Substitutions at a nanobody interface with a DUF503 protein

The target was a DUF503 domain-containing protein from Anaerobium acetethylicum, or possibly one domain of it: MVTGTAKITMYAPWVHSLKEKRMIVKSVCAKVRNKFNVSISEVEEQDTHQSIVLGLACVTGDAAFADRVIDHVLNFIEEITEAEIVDVKRELL

The starting binder was a nanobody (VHH): QVQLQESGGGLVQAGGSLRLSCAASGSTVSGNTVTWYRQAPGKQREWVATMTKSGTLKYASSVEGRFTLSRDNAKNTVYLQMNSLKPEDTAVYYCNLLVRYRHYWGQGTQVTVSS

In silico complex, binder last:
């Protein structure tokens, strides 16, 4: 059993309120959950309006597959939002 | 594969300036996030500055107003201009490139600021 995790830091410099940021977070997480069998949620920086920190986890039988799932989720996030991914901290457990 | 080479470090008196360079090969600096970190002896590596893929610049509060990021796409190089240097800026400076969601690091360049 392999657990793949990623902490994803994103930047949305046009965002001027926490309400705007939270709508982006809600939309991204809902679309990711709809397309992928993964857990995703905002895990840090909940009270800042231009920084978004998402936690992502998946469970697989194979480390290489877990790594590919994380890459596919990251590619999808870049397709569905203008917020920029600026850091990814990933682990296989 | 992706490789980074930092240069431009050295010994400088307080109030002086240095320009660090991060030259990349195997990938481009334009279209990838570039981040500078530094690590002083016995301390954790700390974030200094980031240039995003779109060219948005962010600086740590401790260096804002003194350090400036720039990029030369023809030379595939990012620069960190460090002005008004203080002894507390003494550290090994590391360049990081985020390519296809993976971090690539240079070997670091030593900056020493004497009083």

Residues are numbered sequentially along each chain, not by an antibody scheme. All structures and outcomes here were computed, and none was tested experimentally.

The site had a helical side, carrying target D67, D71, L74, N75 and E78, and a strand side, carrying Y11 and the stretch from E84 to R90. The nanobody's CDR1 touched V86, its CDR2 met Y11, E78, E84 and V86, and its CDR3 spanned helix and strand. Each design was made from the best one so far, the parent sequence, and compared with it.

Y101W/R102E, in CDR3, was predicted to weaken binding greatly. Binder Y101 had lain against target L74 and V88 while hydrogen bonding to N75 and E78, and R102 had formed salt bridges with D67 and D71. The variant could not be placed reliably. A glutamate facing those aspartates would plausibly be repelled, although the tryptophan's share was unknown.

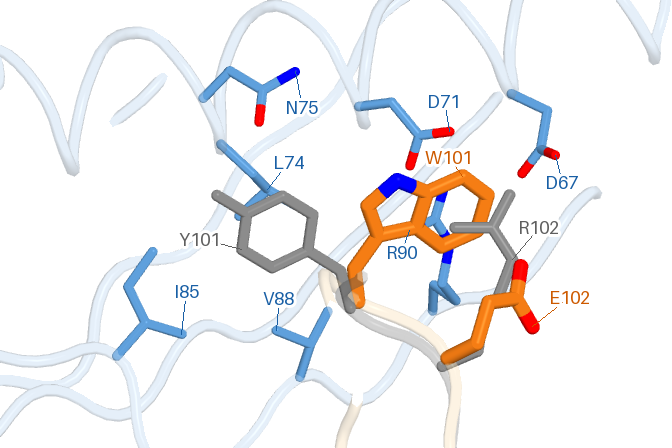
Y101W/R102E laid onto the parent's pose near target D67, D71, L74 and R90, with old side chains gray, new ones orange and target residues blue. Dashes in these pictures mark polar contacts in a single prediction; the discussion ignores those that don't recur across predictions.

S54R/H103I was a much poorer predicted binder. In CDR2, S54 had hydrogen bonded to target E84 through both backbone and side chain, while CDR3's H103 had bonded to D87 and the V88 backbone. The nanobody now sat differently, with R54 reaching E82 and the E79 backbone, and I103 resting on Y11 and V86. These new contacts apparently did not replace the original polar anchors.

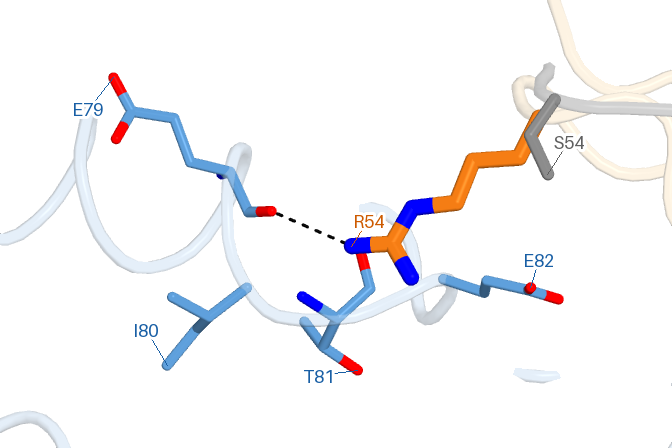
S54R beside target E79, I80, T81 and E82, with the old binder laid onto the new pose.

With T33V, in CDR1, predicted affinity increased. Both threonine and valine touched target V86, although binder L98 lost its own contact there. Valine keeps threonine's branched shape but has a methyl in place of the hydroxyl, which probably suited this nonpolar partner better. T33V became the parent sequence.

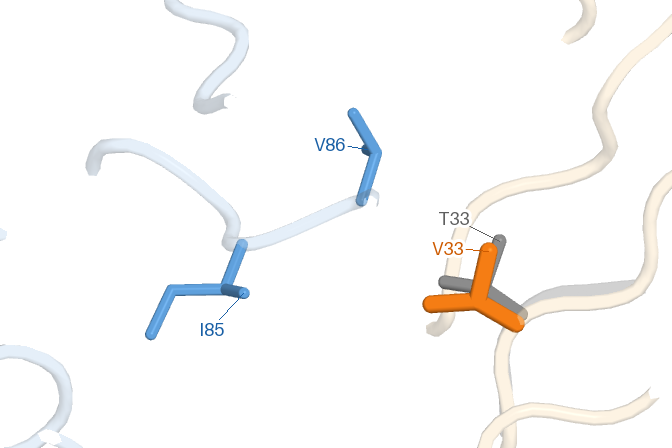
T33V next to target I85 and V86.

T52S/Y101R was expected to hurt badly, and it yielded no dependable pose. Binder T52, in CDR2, had hydrogen bonded to target E84 and touched V86, while Y101 had covered L74, N75 and E78. Serine gave up a methyl and arginine gave up the aromatic ring, so lost packing at either position could have been responsible.

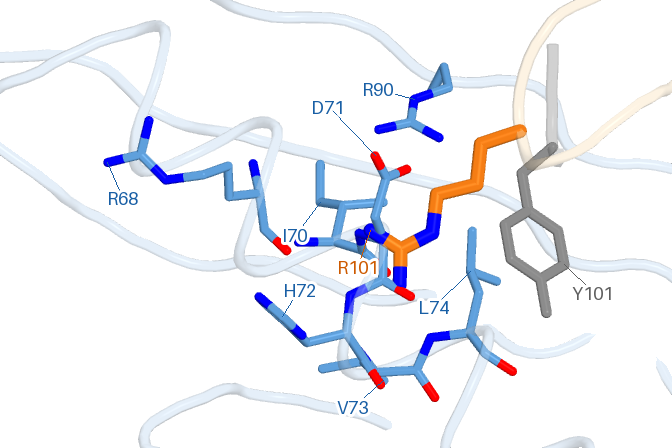
Y101R laid onto the parent's pose among target D71, L74 and R90.

Predicted affinity fell steeply with K58Y/L98K. Binder K58, in CDR2, had leaned on target Y11, and L98, in CDR3, on D87. The new complex was too uncertain to read. A lysine at 98 might seem a good match for D87, but it could also have put a charge beside V86 and V88, and its effect could not be separated from the tyrosine's.

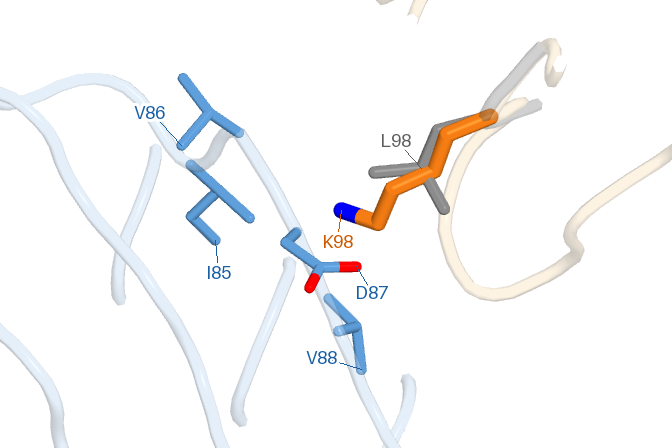
L98K laid onto the parent's pose beside target I85, V86, D87 and V88.

K58I/H103N was predicted to strengthen binding. Isoleucine kept the contact with target Y11, offering the ring a purely nonpolar surface. Asparagine retained the hydrogen bond to the V88 backbone but dropped the one to D87, and binder L98 gained contact with V88. The D87 bond therefore seemed dispensable. Neither substitution could be credited alone, and both joined T33V in the parent sequence.

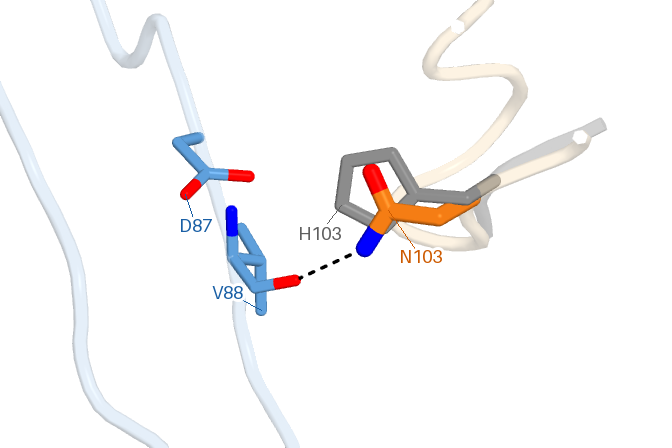
H103N alongside target D87 and V88.

T52Y alone made a far poorer predicted binder. Threonine had bonded to target E84 while touching V86, and with tyrosine there was no longer a credible binding mode. The ring was probably too large for a position so close to the strand.

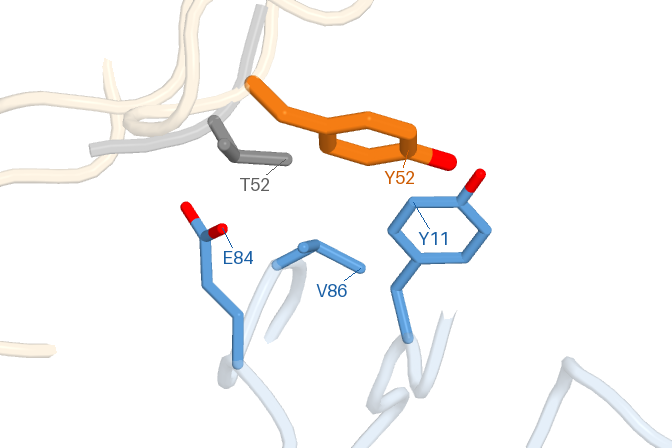
T52Y with target Y11, E84 and V86.

For I58L/Y101V, predicted affinity decreased sharply. Leucine still touched target Y11, but valine at 101 reached only L74. Gone were the tyrosine's contacts with N75, E78 and V88 and its backbone hydrogen bond to R90, and binder R102 also stopped leaning on R90. The contacts pointed toward the shortened side chain at 101, though the leucine was not tested separately.

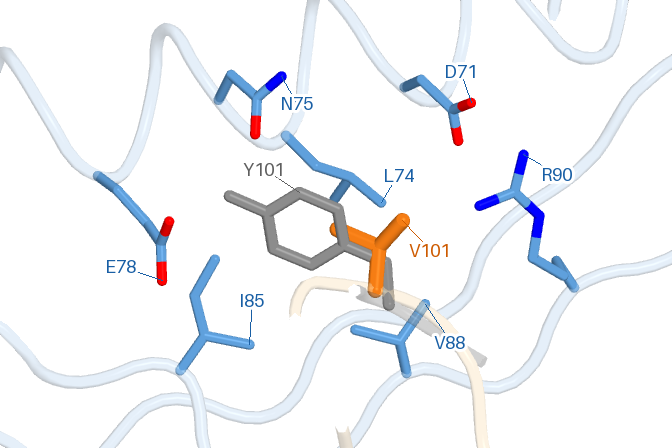
Y101V among target L74, N75, E78, V88 and R90.

N32H/Y101W was expected to help. Position 32, in CDR1, made no lasting target contact as either residue. Tryptophan at 101 lost the tyrosine's hydrogen bond to target E78 but still lay against it, kept L74, V88 and the bonds to N75 and R90, and extended to I85. Binder L98, meanwhile, let go of D87. The larger ring may have filled the space between helix and strand better, though an indirect contribution from H32 remained possible. Both substitutions were carried forward, and the result cast suspicion on R102E in the earlier Y101W/R102E design.

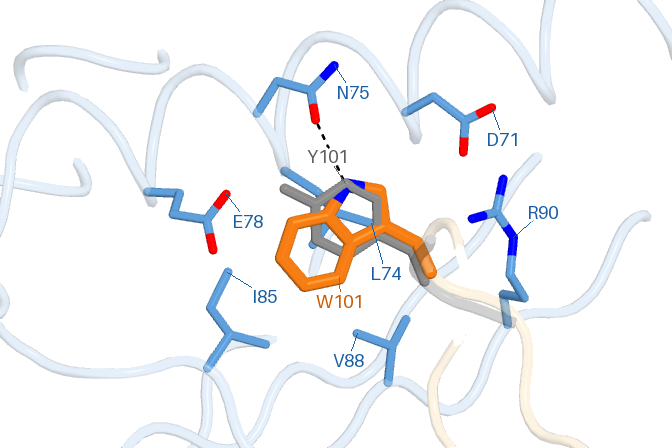
Y101W with target L74, N75, E78, I85, V88 and R90.

L98F was a poorer predicted binder, and leucine stayed. Leucine had touched only target V88, whereas phenylalanine spread over I85, V86, D87 and V88. Binder N103 gained a bond to D87, and W101 picked up D71 but lost V88. The ring may have nudged the tryptophan out of its seat; in any case, broader contact did not mean a better prediction.

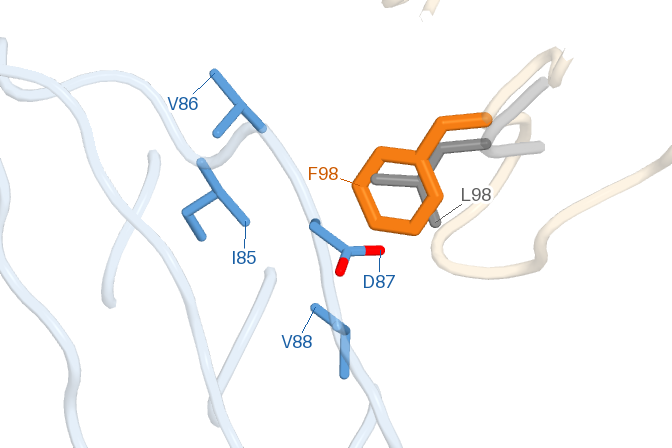
L98F over target I85, V86, D87 and V88.

V33F/N103G was predicted to weaken binding severely, leaving the nanobody's placement unresolved. Binder V33 had fitted against target V86, and N103 had bonded to the V88 backbone. Phenylalanine could have crowded the first contact, while glycine could have loosened the loop that made the second.

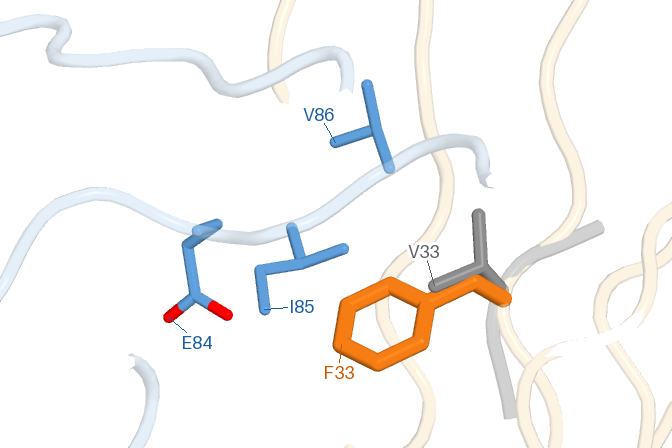
V33F facing target E84, I85 and V86.

W101Y/R102K brought a large decrease in predicted affinity. Tyrosine regained its hydrogen bond to target E78 but lacked the I85 contact and the backbone bond to R90, and binder L98 returned to D87. Arginine had paired with D71 and lain along R90 despite their like charges, whereas lysine held on to nothing. Positive charge alone seemed insufficient at 102, perhaps because lysine lacks the flat guanidinium group that can both pair and stack.

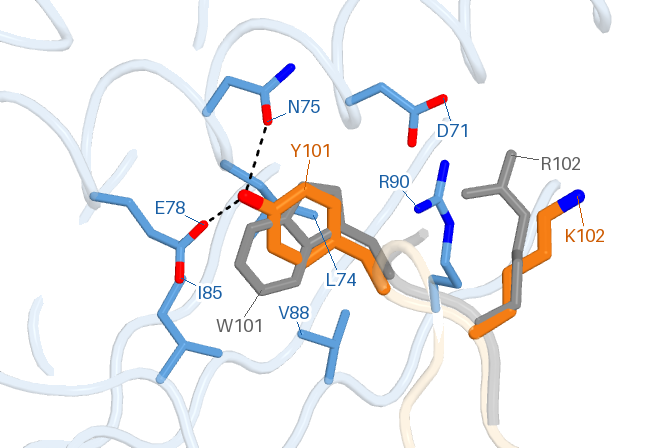
W101Y/R102K near target D71, L74, N75, E78 and R90.

W101T was expected to hurt greatly. Threonine hydrogen bonded to target D71 and R90 and still touched L74, but gave up N75, E78, I85 and V88. As a lone substitution, it was direct evidence for the importance of position 101, where a small polar group apparently could not stand in for a broad ring.

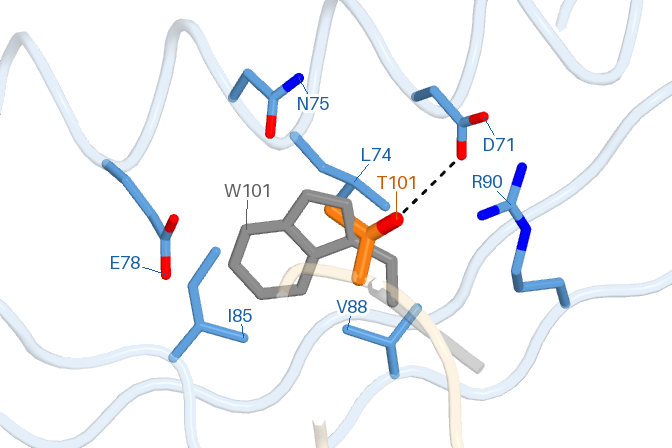
W101T surrounded by target D71, L74, I85, V88 and R90.

Restoring the starting residues with W101Y/N103H decreased predicted affinity. Tyrosine again bonded to target E78 and histidine to D87, but position 101 lost I85, V88 and its backbone bond to R90, and binder L98 also lost V88. The trade suggested that nonpolar packing on the strand was worth more than these recovered hydrogen bonds.

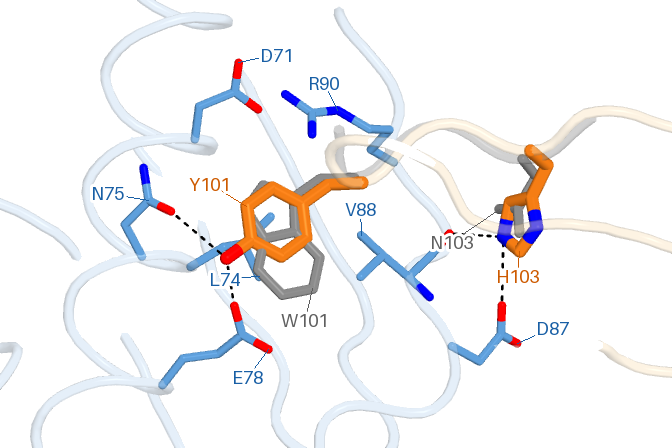
W101Y/N103H with target L74, N75, E78, D87 and V88.

K53Y/W101V was a far poorer predicted binder, with no trustworthy pose. It removed both the salt bridge from CDR2's K53 to target E78 and the ring that lay against that same glutamate. Since shrinking 101 had already been so costly, this design said little about K53 itself.

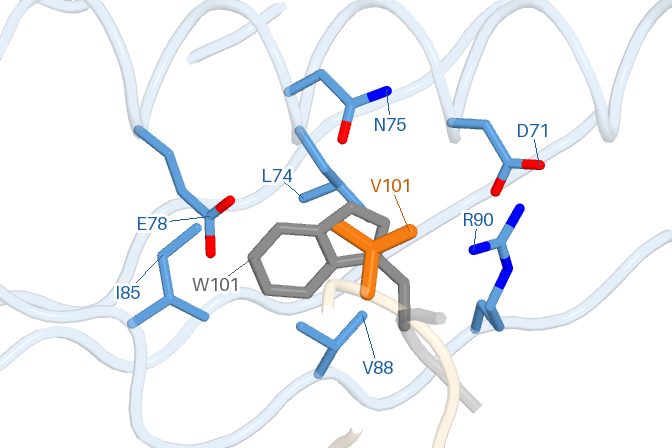
W101V with target L74, N75, E78, I85 and V88.

R100N, in CDR3, left predicted affinity essentially unchanged, and the parent sequence was retained. Arginine and asparagine each only grazed target D71, so this peripheral charge seemed to contribute little. Binder L98 and W101 both lost contact with V88 without an evident penalty, a caution against explaining other outcomes by that contact alone.

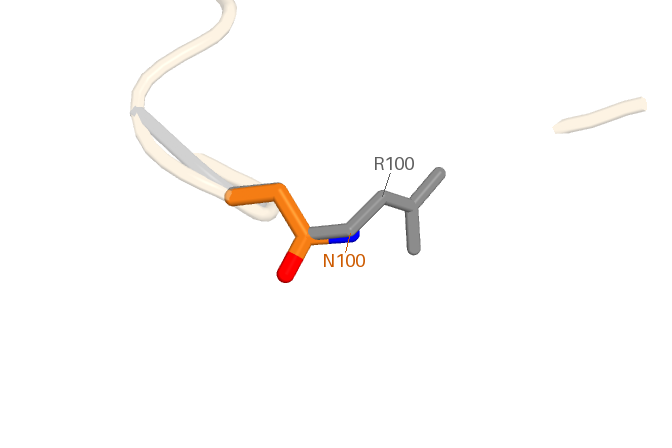
R100N, with no target residue near enough to be drawn.

R102A was predicted to weaken binding. Alanine lost the salt bridge to target D71 and the contact with R90, and binder L98 slipped off V88. This isolated the arginine's contribution, and suggested that its pairing and packing outweighed any repulsion from R90.

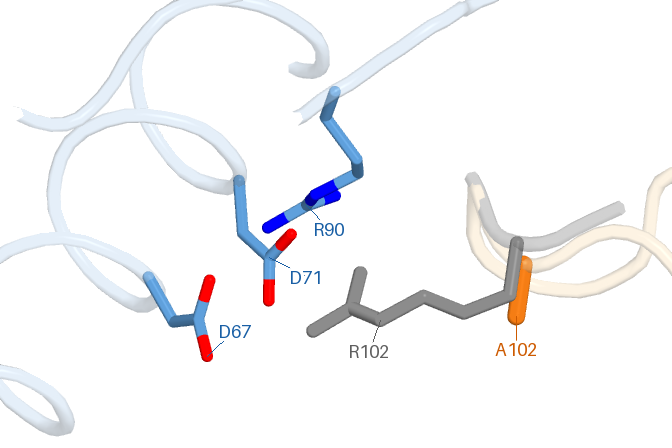
R102A opposite target D67, D71 and R90.

With T52N/I58W, predicted affinity dropped a long way. Asparagine kept the hydrogen bond to target E84 and pressed against it, while tryptophan touched V86 as well as Y11. However, binder S54 lost its hydrogen bonds to E84, and W101 lost V88. One or both larger side chains probably disturbed how CDR2 sat on the strand.

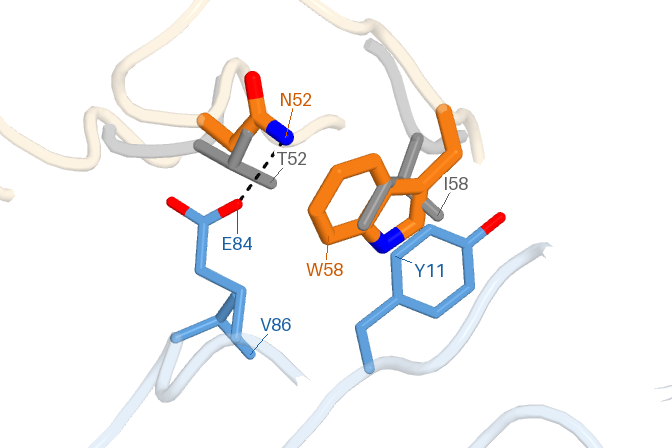
T52N/I58W beside target Y11, E84 and V86.

The best design overall was N32H/T33V/K58I/Y101W/H103N, a much better predicted binder than the starting nanobody, with a confidently modelled interface: QVQLQESGGGLVQAGGSLRLSCAASGSTVSGHVVTWYRQAPGKQREWVATMTKSGTLIYASSVEGRFTLSRDNAKNTVYLQMNSLKPEDTAVYYCNLLVRWRNYWGQGTQVTVSS

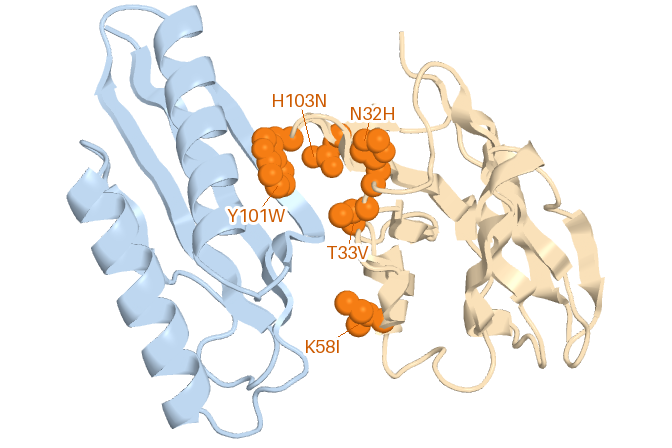
The whole final complex, with the target pale blue, the binder pale orange and the side chains that differ from the start as orange spheres.

On the helical side of this target, the predictions favored a large aromatic residue at binder 101, tryptophan in the best design, spanning target L74, E78, I85 and V88 and hydrogen bonding to N75. Beside it they favored arginine at 102, paired with target D71 and lying along R90. Binder K53 supplied a salt bridge to E78, though its value was never isolated.

On the strands, they favored modest aliphatic side chains: binder V33 against target V86, which T50 also touched, I58 against Y11, and L98 against V88. Small hydroxyl residues at binder 52 and 54 held target E84, and N103 bonded to the V88 backbone. Position 100 tolerated losing its charge, and the role of H32 remained unexplained.

The predictions argued against shrinking 101, removing the arginine at 102, and placing aromatic rings at 52 or 98. Rings at 33 or 58, arginine at 54 and lysine at 98 also fared badly, but only in paired substitutions. Added contacts were of little use when they came at the expense of the existing fit.